How can a small protein grip a sheet where greasy side chains lie right beside charged ones? It has to cover the first kind without stranding the second. That was the problem posed by the YubB ferredoxin-like domain-containing protein from Bacteroides sp. HPS0048.

The target sequence was: MPNWCFTNYMFEGNKEEIKDLYDKLKSLEEMEKPLVENGFGTRWLGCVVSLFGGNWEEINCRGDFMNLELLDDNTIQLHTETAWGDMPEVWNFVLEKYESVIYYFYAEETGVCYYATNDSEGKYFPERFIVDQSEEGTEYFENETDLFAHIASVTGKSIKDQEEMKTAIELYNSKNEENDIYINEISFAS

The starting minibinder, 66 residues long, was: REFTPEERERIYQKYREEIKRMFDNAANAEGNPYDDPGPLTDEELDAFVDRRLPSALKSYPFRLPR

Computed backbone of the complex, before any changes:
Amino acid sequence: MPNWCFTNYMFEGNKEEIKDLYDKLKSLEEMEKPLVENGFGTRWLGCVVSLFGGNWEEINCRGDFMNLELLDDNTIQLHTETAWGDMPEVWNFVLEKYESVIYYFYAEETGVCYYATNDSEGKYFPERFIVDQSEEGTEYFENETDLFAHIASVTGKSIKDQEEMKTAIELYNSKNEENDIYINEISFAS
Amino acid sequence: REFTPEERERIYQKYREEIKRMFDNAANAEGNPYDDPGPLTDEELDAFVDRRLPSALKSYPFRLPR
């Protein structure tokens, strides 16, 4: 099984182009037969490439879009699940058809510790740190202050810098092997 | 935003349905070029969705899926 990358997208643009983009993506979901009839279904990213006049055989399309929503006149939200990374070639190709549409993303592929966003200003994806614990799940933090406060609460230690946090985590994990604390930092990608 | 337990369950089931459909389609695709695994068991599917739910919830729209 490949590593699957979960990616969140926010598309922004003028009203007319956002409506056109949304209507086109929605039309794929509503088709009786997929635009590309190879068994992957109507939401396969190859159908997206084909709809916009591209050749899916030339663009990495391994995955589906889902959870398509028109949030307002200027904003589309959707998610993708894709094999071995997010699929920027698909969306960059789609956006070549528009003058005003850009996207912000947050991509997460935990199997290879890949956590990335292009949203440097934090408009939609302001989180920068991820804390995983097997019994508690995943939590997201925007900055070190909030991260340190959370780790201090979990470990019972006072934490003022990264070295104190690492020490507290190492001690905590030595006694709590079933609920180890793992921290990842979200990187910037374009 | 915080979701009630009922709202979380609806989001979970909606996402679960979409993931299941994706893997079921891949298993039945003629000449599957990716050699993807077959359909997920319910346990595998739930584990897959559980891992993604925190990220999905933070970017999910502020209204429940229909």

Every structure and every change in binding here was predicted, and none was measured. Each round mutated the binder's baseline, the best design up to that point.

## Round 1: Both helices

We began with E18Y, R51F and Y60Q. Glu18 had touched target Met66 and hydrogen-bonded to target Asn67's backbone, Arg51 had grazed the surface, and Tyr60 had rested on target Asn67 and His79. The variant was predicted to bind far worse. No reliable pose emerged, so the cause stayed unclear.

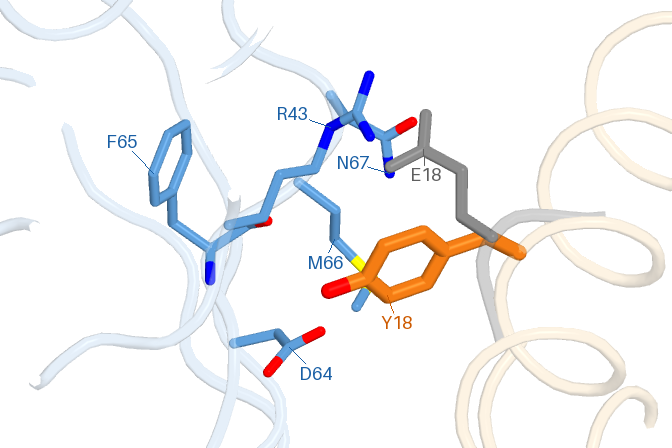
E18Y, overlaid on the earlier pose near target Met66 and Asn67, with the old side chain gray, the new one orange and target residues blue. The close-ups each come from a single predicted structure, whose polar contacts are dashed; a bond that most other predictions lack is treated as absent in the text.

## Round 2: Charges rearranged

Next came R21Y, M22I, S55K and K58L. Arg21 had faced target Arg43, Met22 had covered target Trp4, Ser55 had hydrogen-bonded to target Asn8, and Lys58 had paired with target Glu127. The calculation strongly disfavored the set. Its placement was uncertain; disturbing packing and polar bonds together may have been too much.

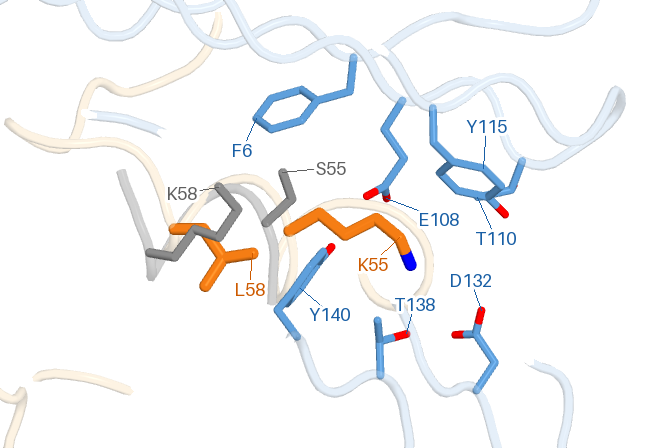
S55K and K58L, overlaid on the earlier pose near target Phe6, Glu108 and Tyr140.

## Round 3: Aromatic side chains

In F23M, A26G, Y34N and F48K, the original Phe23 and Phe48 had contacted target Trp4, while Ala26 and Tyr34 had contacted target Phe40. This design was inferior by the score. It had no dependable pose, plausibly because three rings covering nonpolar surface were gone.

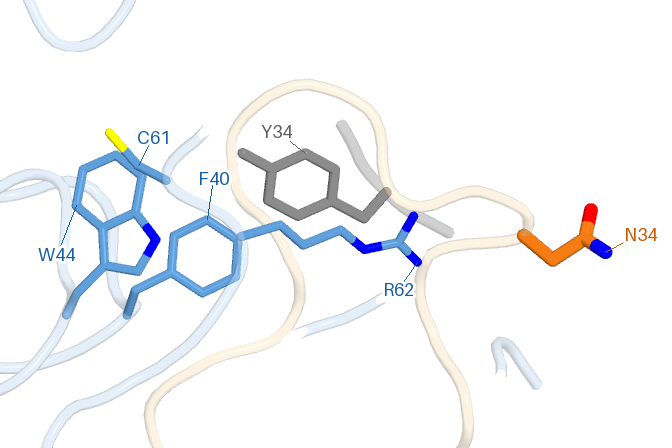
Y34N, overlaid on the earlier pose near target Phe40 and Arg62.

## Round 4: A loop leucine

L40R replaced a leucine that only brushed target Met1. Predicted binding was about unchanged, and the baseline stayed. Arg40 found no lasting partner, suggesting a peripheral position, although contacts elsewhere shuffled.

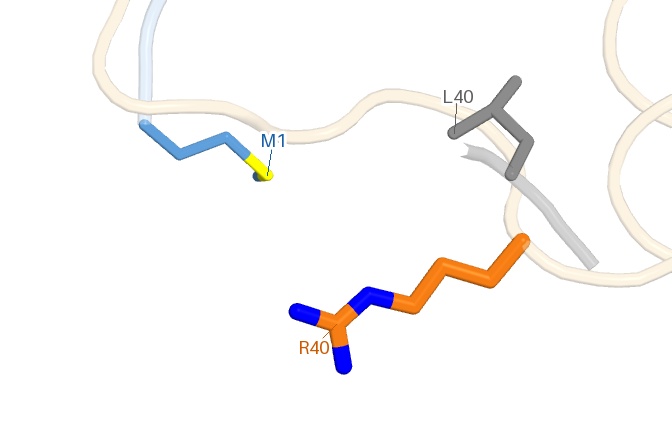
L40R beside target Met1.

## Round 5: Histidines and a glutamine

Y34H, D36H and R52Q altered Tyr34, which lay on target Phe40, and two salt bridges: Asp36 to target Arg62 and Arg52 to target Glu81. The calculation disfavored them. The pose shifted, and although His34 still reached target Phe40, Gln52 scarcely met target Glu81. Lost charge pairing may have contributed.

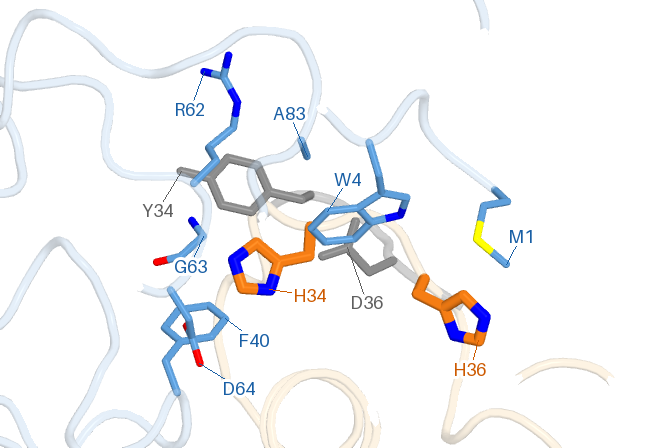
Y34H and D36H near target Trp4, Phe40 and Arg62, with the old binder overlaid on the new pose.

## Round 6: Nonpolar replacements

E18L, A29I, D36P and S55A removed polar links to target Asn67, Arg62 and Asn8, and enlarged an alanine lying on target Gly39 and Phe40. The score was roughly level, leaving the baseline in place. Yet the binder sat differently, with Pro36 on target Trp84 and Ala55 on target Tyr114, so this said little about the original interface.

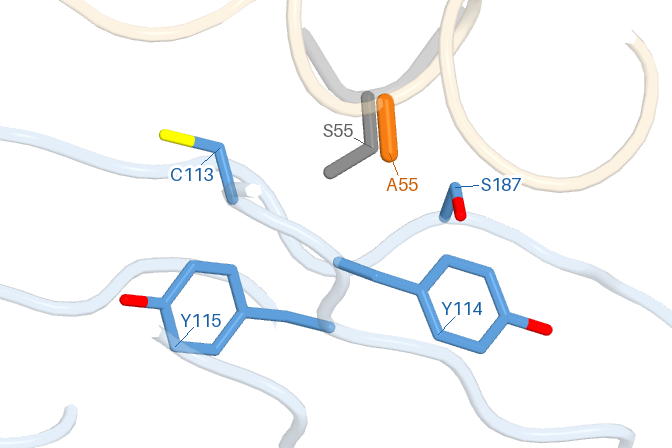
S55A near target Tyr114 and Tyr115, with the old binder overlaid on the new pose.

## Round 7: Larger side chains

I19R, A29Y and P61V changed Ile19, which lay against target Met66 and Glu81, Ala29, against target Gly39 and Phe40, and the barely engaged Pro61. Much worse binding was predicted. No trustworthy pose remained, though a charge near the target's methionine or crowding at its loop could have been responsible.

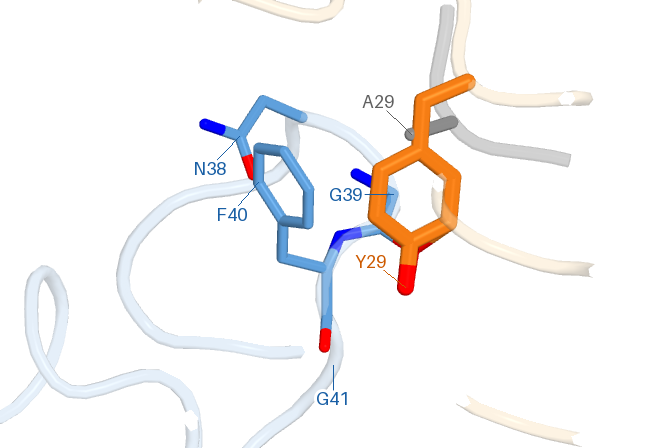
A29Y beside target Gly39 and Phe40.

## Round 8: Two methyl groups

A56V enlarged an alanine resting on target Phe6. It was predicted to bind better and became the baseline. Val56 met the same ring, probably filling the space more fully. Nearby, binder Ser55 traded its hydrogen bond from target Asn8 to Glu108.

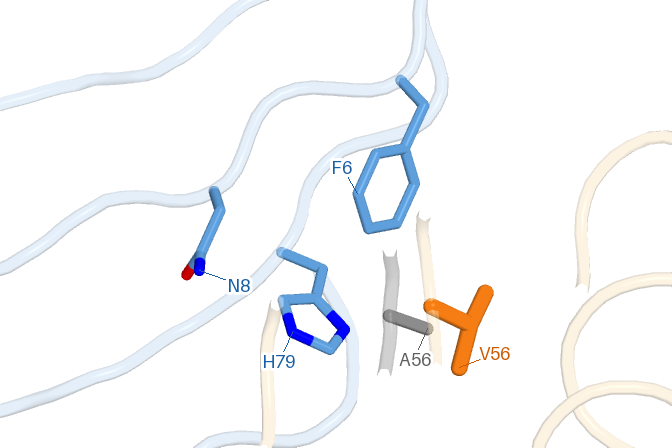
A56V near target Phe6, Asn8 and His79.

## Round 9: Position 51

R51E reversed the charge of an arginine with no consistent target contact. The calculation was indifferent, and the baseline held. Glu51 hydrogen-bonded to target Thr110, perhaps gaining little over bonding to water.

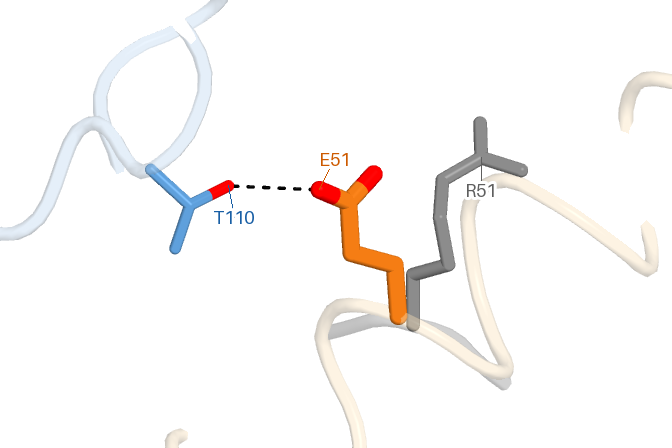
R51E beside target Thr110.

## Round 10: Two rings and a lysine

Then came N32F, R52W and R63K. Asn32 had touched target Phe40, while Arg52 and Arg63 had formed salt bridges with target Glu81 and Glu69, respectively. By the score, the result was inferior. Phe32 reached target Trp44 and Trp56, and Trp52 lay on target Trp4 and Phe6, but Lys63 lost contact. Extra packing apparently could not replace both bridges.

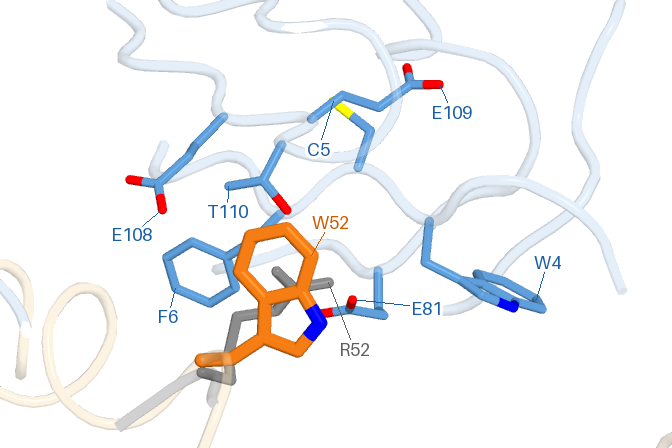
R52W among target Trp4, Phe6 and Glu81.

## Round 11: Position 62

F62L exchanged a ring that contacted target Met10 and Gln77. Predicted binding hardly moved, so the baseline remained. Leu62 met target Leu71 and Gln77, suggesting that either nonpolar side chain could serve.

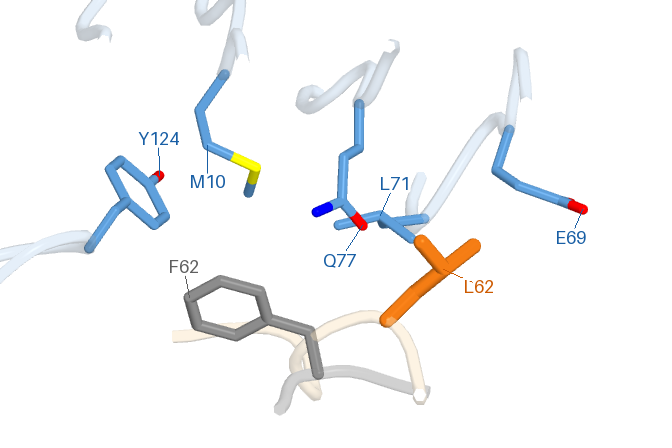
F62L near target Met10, Leu71 and Gln77.

## Round 12: Polar groups

F23Y, A29Q and P37E changed residues touching target Trp4, the target's Gly39–Phe40 loop and target Met1, respectively. The combination was heavily disfavored by the calculation. Tyr23 hydrogen-bonded to target Trp4 and Gln29 to target Asn38's backbone, while Glu37 found no partner. Binder Ala26 and Asn32 left target Phe40, and the new bonds may not have repaid that loss.

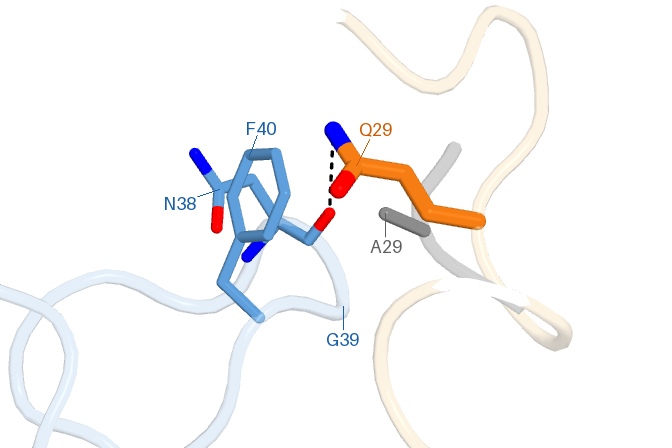
A29Q beside target Asn38, Gly39 and Phe40.

## Round 13: A loop aspartate

D35L replaced an aspartate that only grazed target Arg62. The mutant was predicted to bind worse. Leu35 made no persistent contact, and the interface offered no clear explanation.

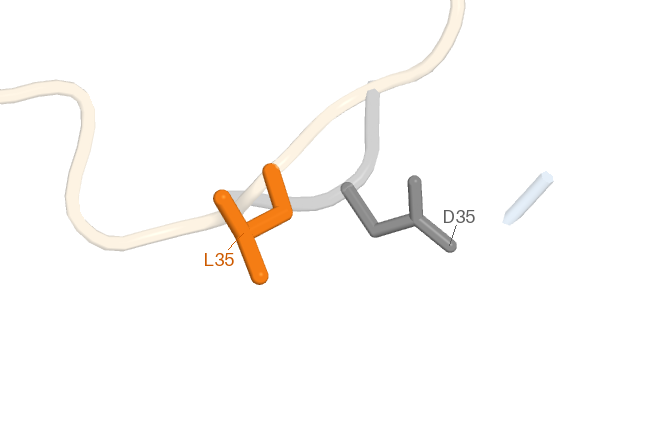
D35L, with no target residue close enough to draw.

## Round 14: Position 21

R21E reversed a positive charge lying close to target Arg43. The calculation disfavored it. Glu21 did form a salt bridge with that arginine, but the pose shifted, and binder Asn25, Ala26 and Asn32 lost interactions with target Phe40. Here the bridge seemingly cost more than it returned.

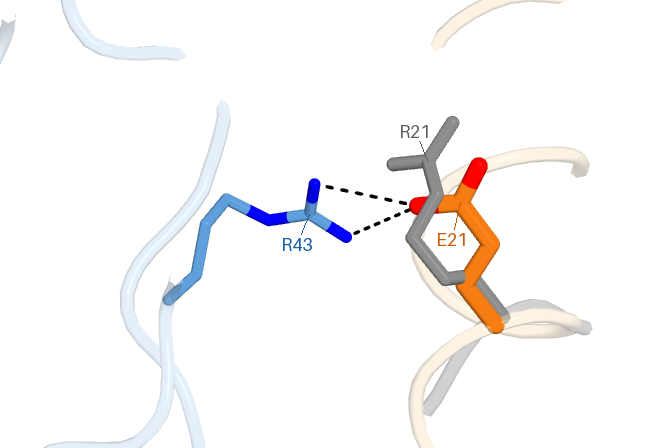
R21E beside target Arg43.

## Round 15: Position 52

R52T shortened the arginine that paired with target Glu81, touched target Phe6 and hydrogen-bonded to target Trp4's backbone. This mutant was far inferior by the score. The binder took another pose, with Thr52 on target Tyr114. As the only mutation, it implicated the arginine's reach and charge in anchoring the binder.

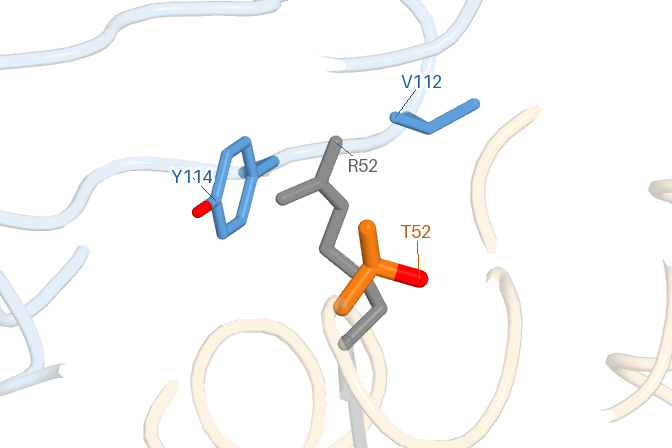
R52T near target Val112 and Tyr114, with the old binder overlaid on the new pose.

## Round 16: Loop and second helix

D36I joined R51E and F62L. Asp36 had paired with target Arg62, Arg51 had lacked a stable partner, and Phe62 had contacted target Met10 and Gln77. The calculation favored the trio, which became the baseline. Ile36 and Glu51 only skimmed the target, Leu62 lay on target Met10, and binder Tyr34 gained target Pro2 and Trp4. Since R51E and F62L had each been neutral, D36I or the combination probably helped, perhaps by resettling the loop.

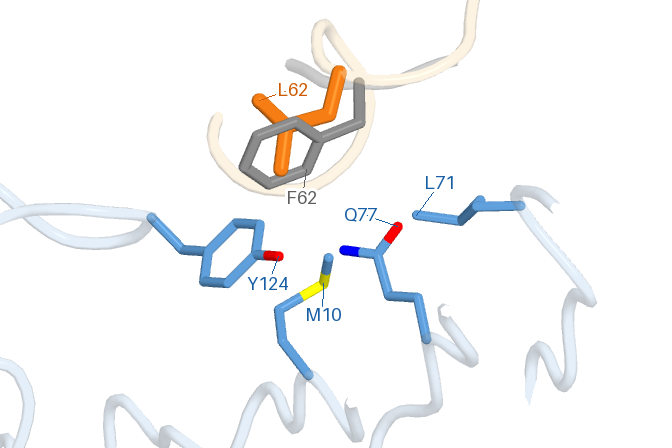
F62L near target Met10, Leu71 and Tyr124.

## Round 17: Across the helices

R21E returned with F48Y, L53F and P61R. Arg21 had faced target Arg43, Phe48 had touched target Trp4 and Glu81, and Leu53 and Pro61 had made no regular contact. Better binding was predicted, and all four entered the baseline. Glu21 paired with target Arg43, Tyr48 kept its packing while hydrogen-bonding to target Glu81, and Phe53 and Arg61 remained unengaged. The hydroxyl plausibly suited that carboxylate, but no mutation could claim sole credit, least of all R21E, previously disfavored alone.

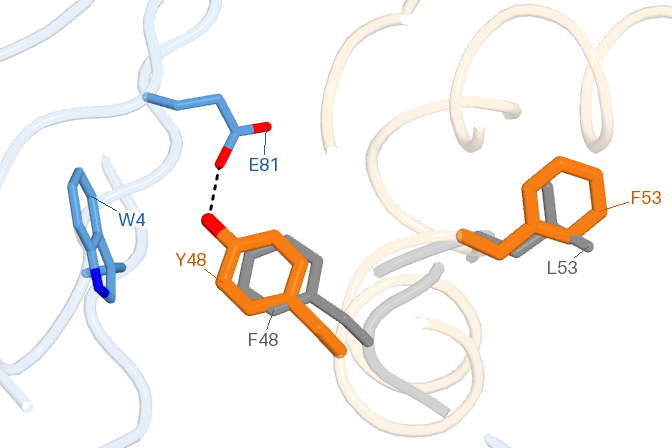
F48Y and L53F, with target Trp4 and Glu81.

## Round 18: Moving aromatics

Y15Q, Y34D, L40F and R66W changed Tyr15, hydrogen-bonded to target Glu81, Tyr34, nestled among target Pro2, Trp4, Phe40 and Arg62, and two marginal residues. The design was inferior by the score. Gln15 bonded to target Asn67 instead, Asp34 barely reached the surface, and neither new ring engaged it. Losing two well-placed tyrosines was the likely cost.

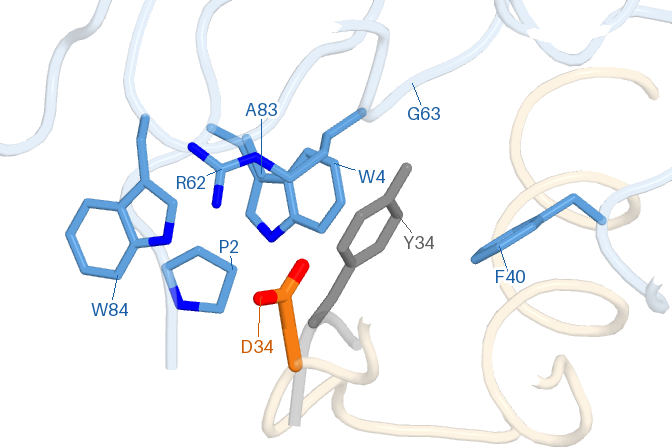
Y34D near target Pro2, Trp4, Phe40 and Arg62.

## What the target asked for

The best design came from round 17 and carried R21E, D36I, F48Y, R51E, L53F, A56V, P61R and F62L. It was predicted to bind far better than the start, with a confidently modelled interface.

Its sequence was: REFTPEERERIYQKYREEIKEMFDNAANAEGNPYDIPGPLTDEELDAYVDERFPSVLKSYRLRLPR

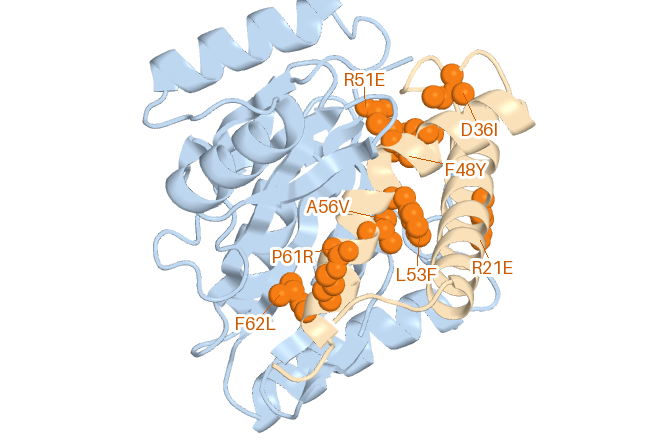
The final complex, with the target pale blue, the binder pale orange and mutated side chains as orange spheres.

The predictions favored nonpolar cover for the target's sheet: binder Met22, Phe23 and Tyr48 on target Trp4, Ile19 on target Met66, and Val56 on target Phe6. Valine was the one gain isolated by a single mutation. In the binder's loop, they favored a small residue at 29 and tyrosine at 34 against target Phe40, though these were only varied in groups.

Target Glu81 was best served by binder Arg52, accompanied by hydrogen bonds from Tyr15 and Tyr48. Binder Lys58 and Arg63 paired with target Glu127 and Glu69, while position 62 accepted leucine or phenylalanine.

The predictions argued against replacing binder Arg52, stripping the interface's aromatic rings, or putting leucine at 35. They also warned against accepting a new polar bond at the expense of packing on target Phe40: binder Glu21's salt bridge appeared in a favored design only alongside other mutations.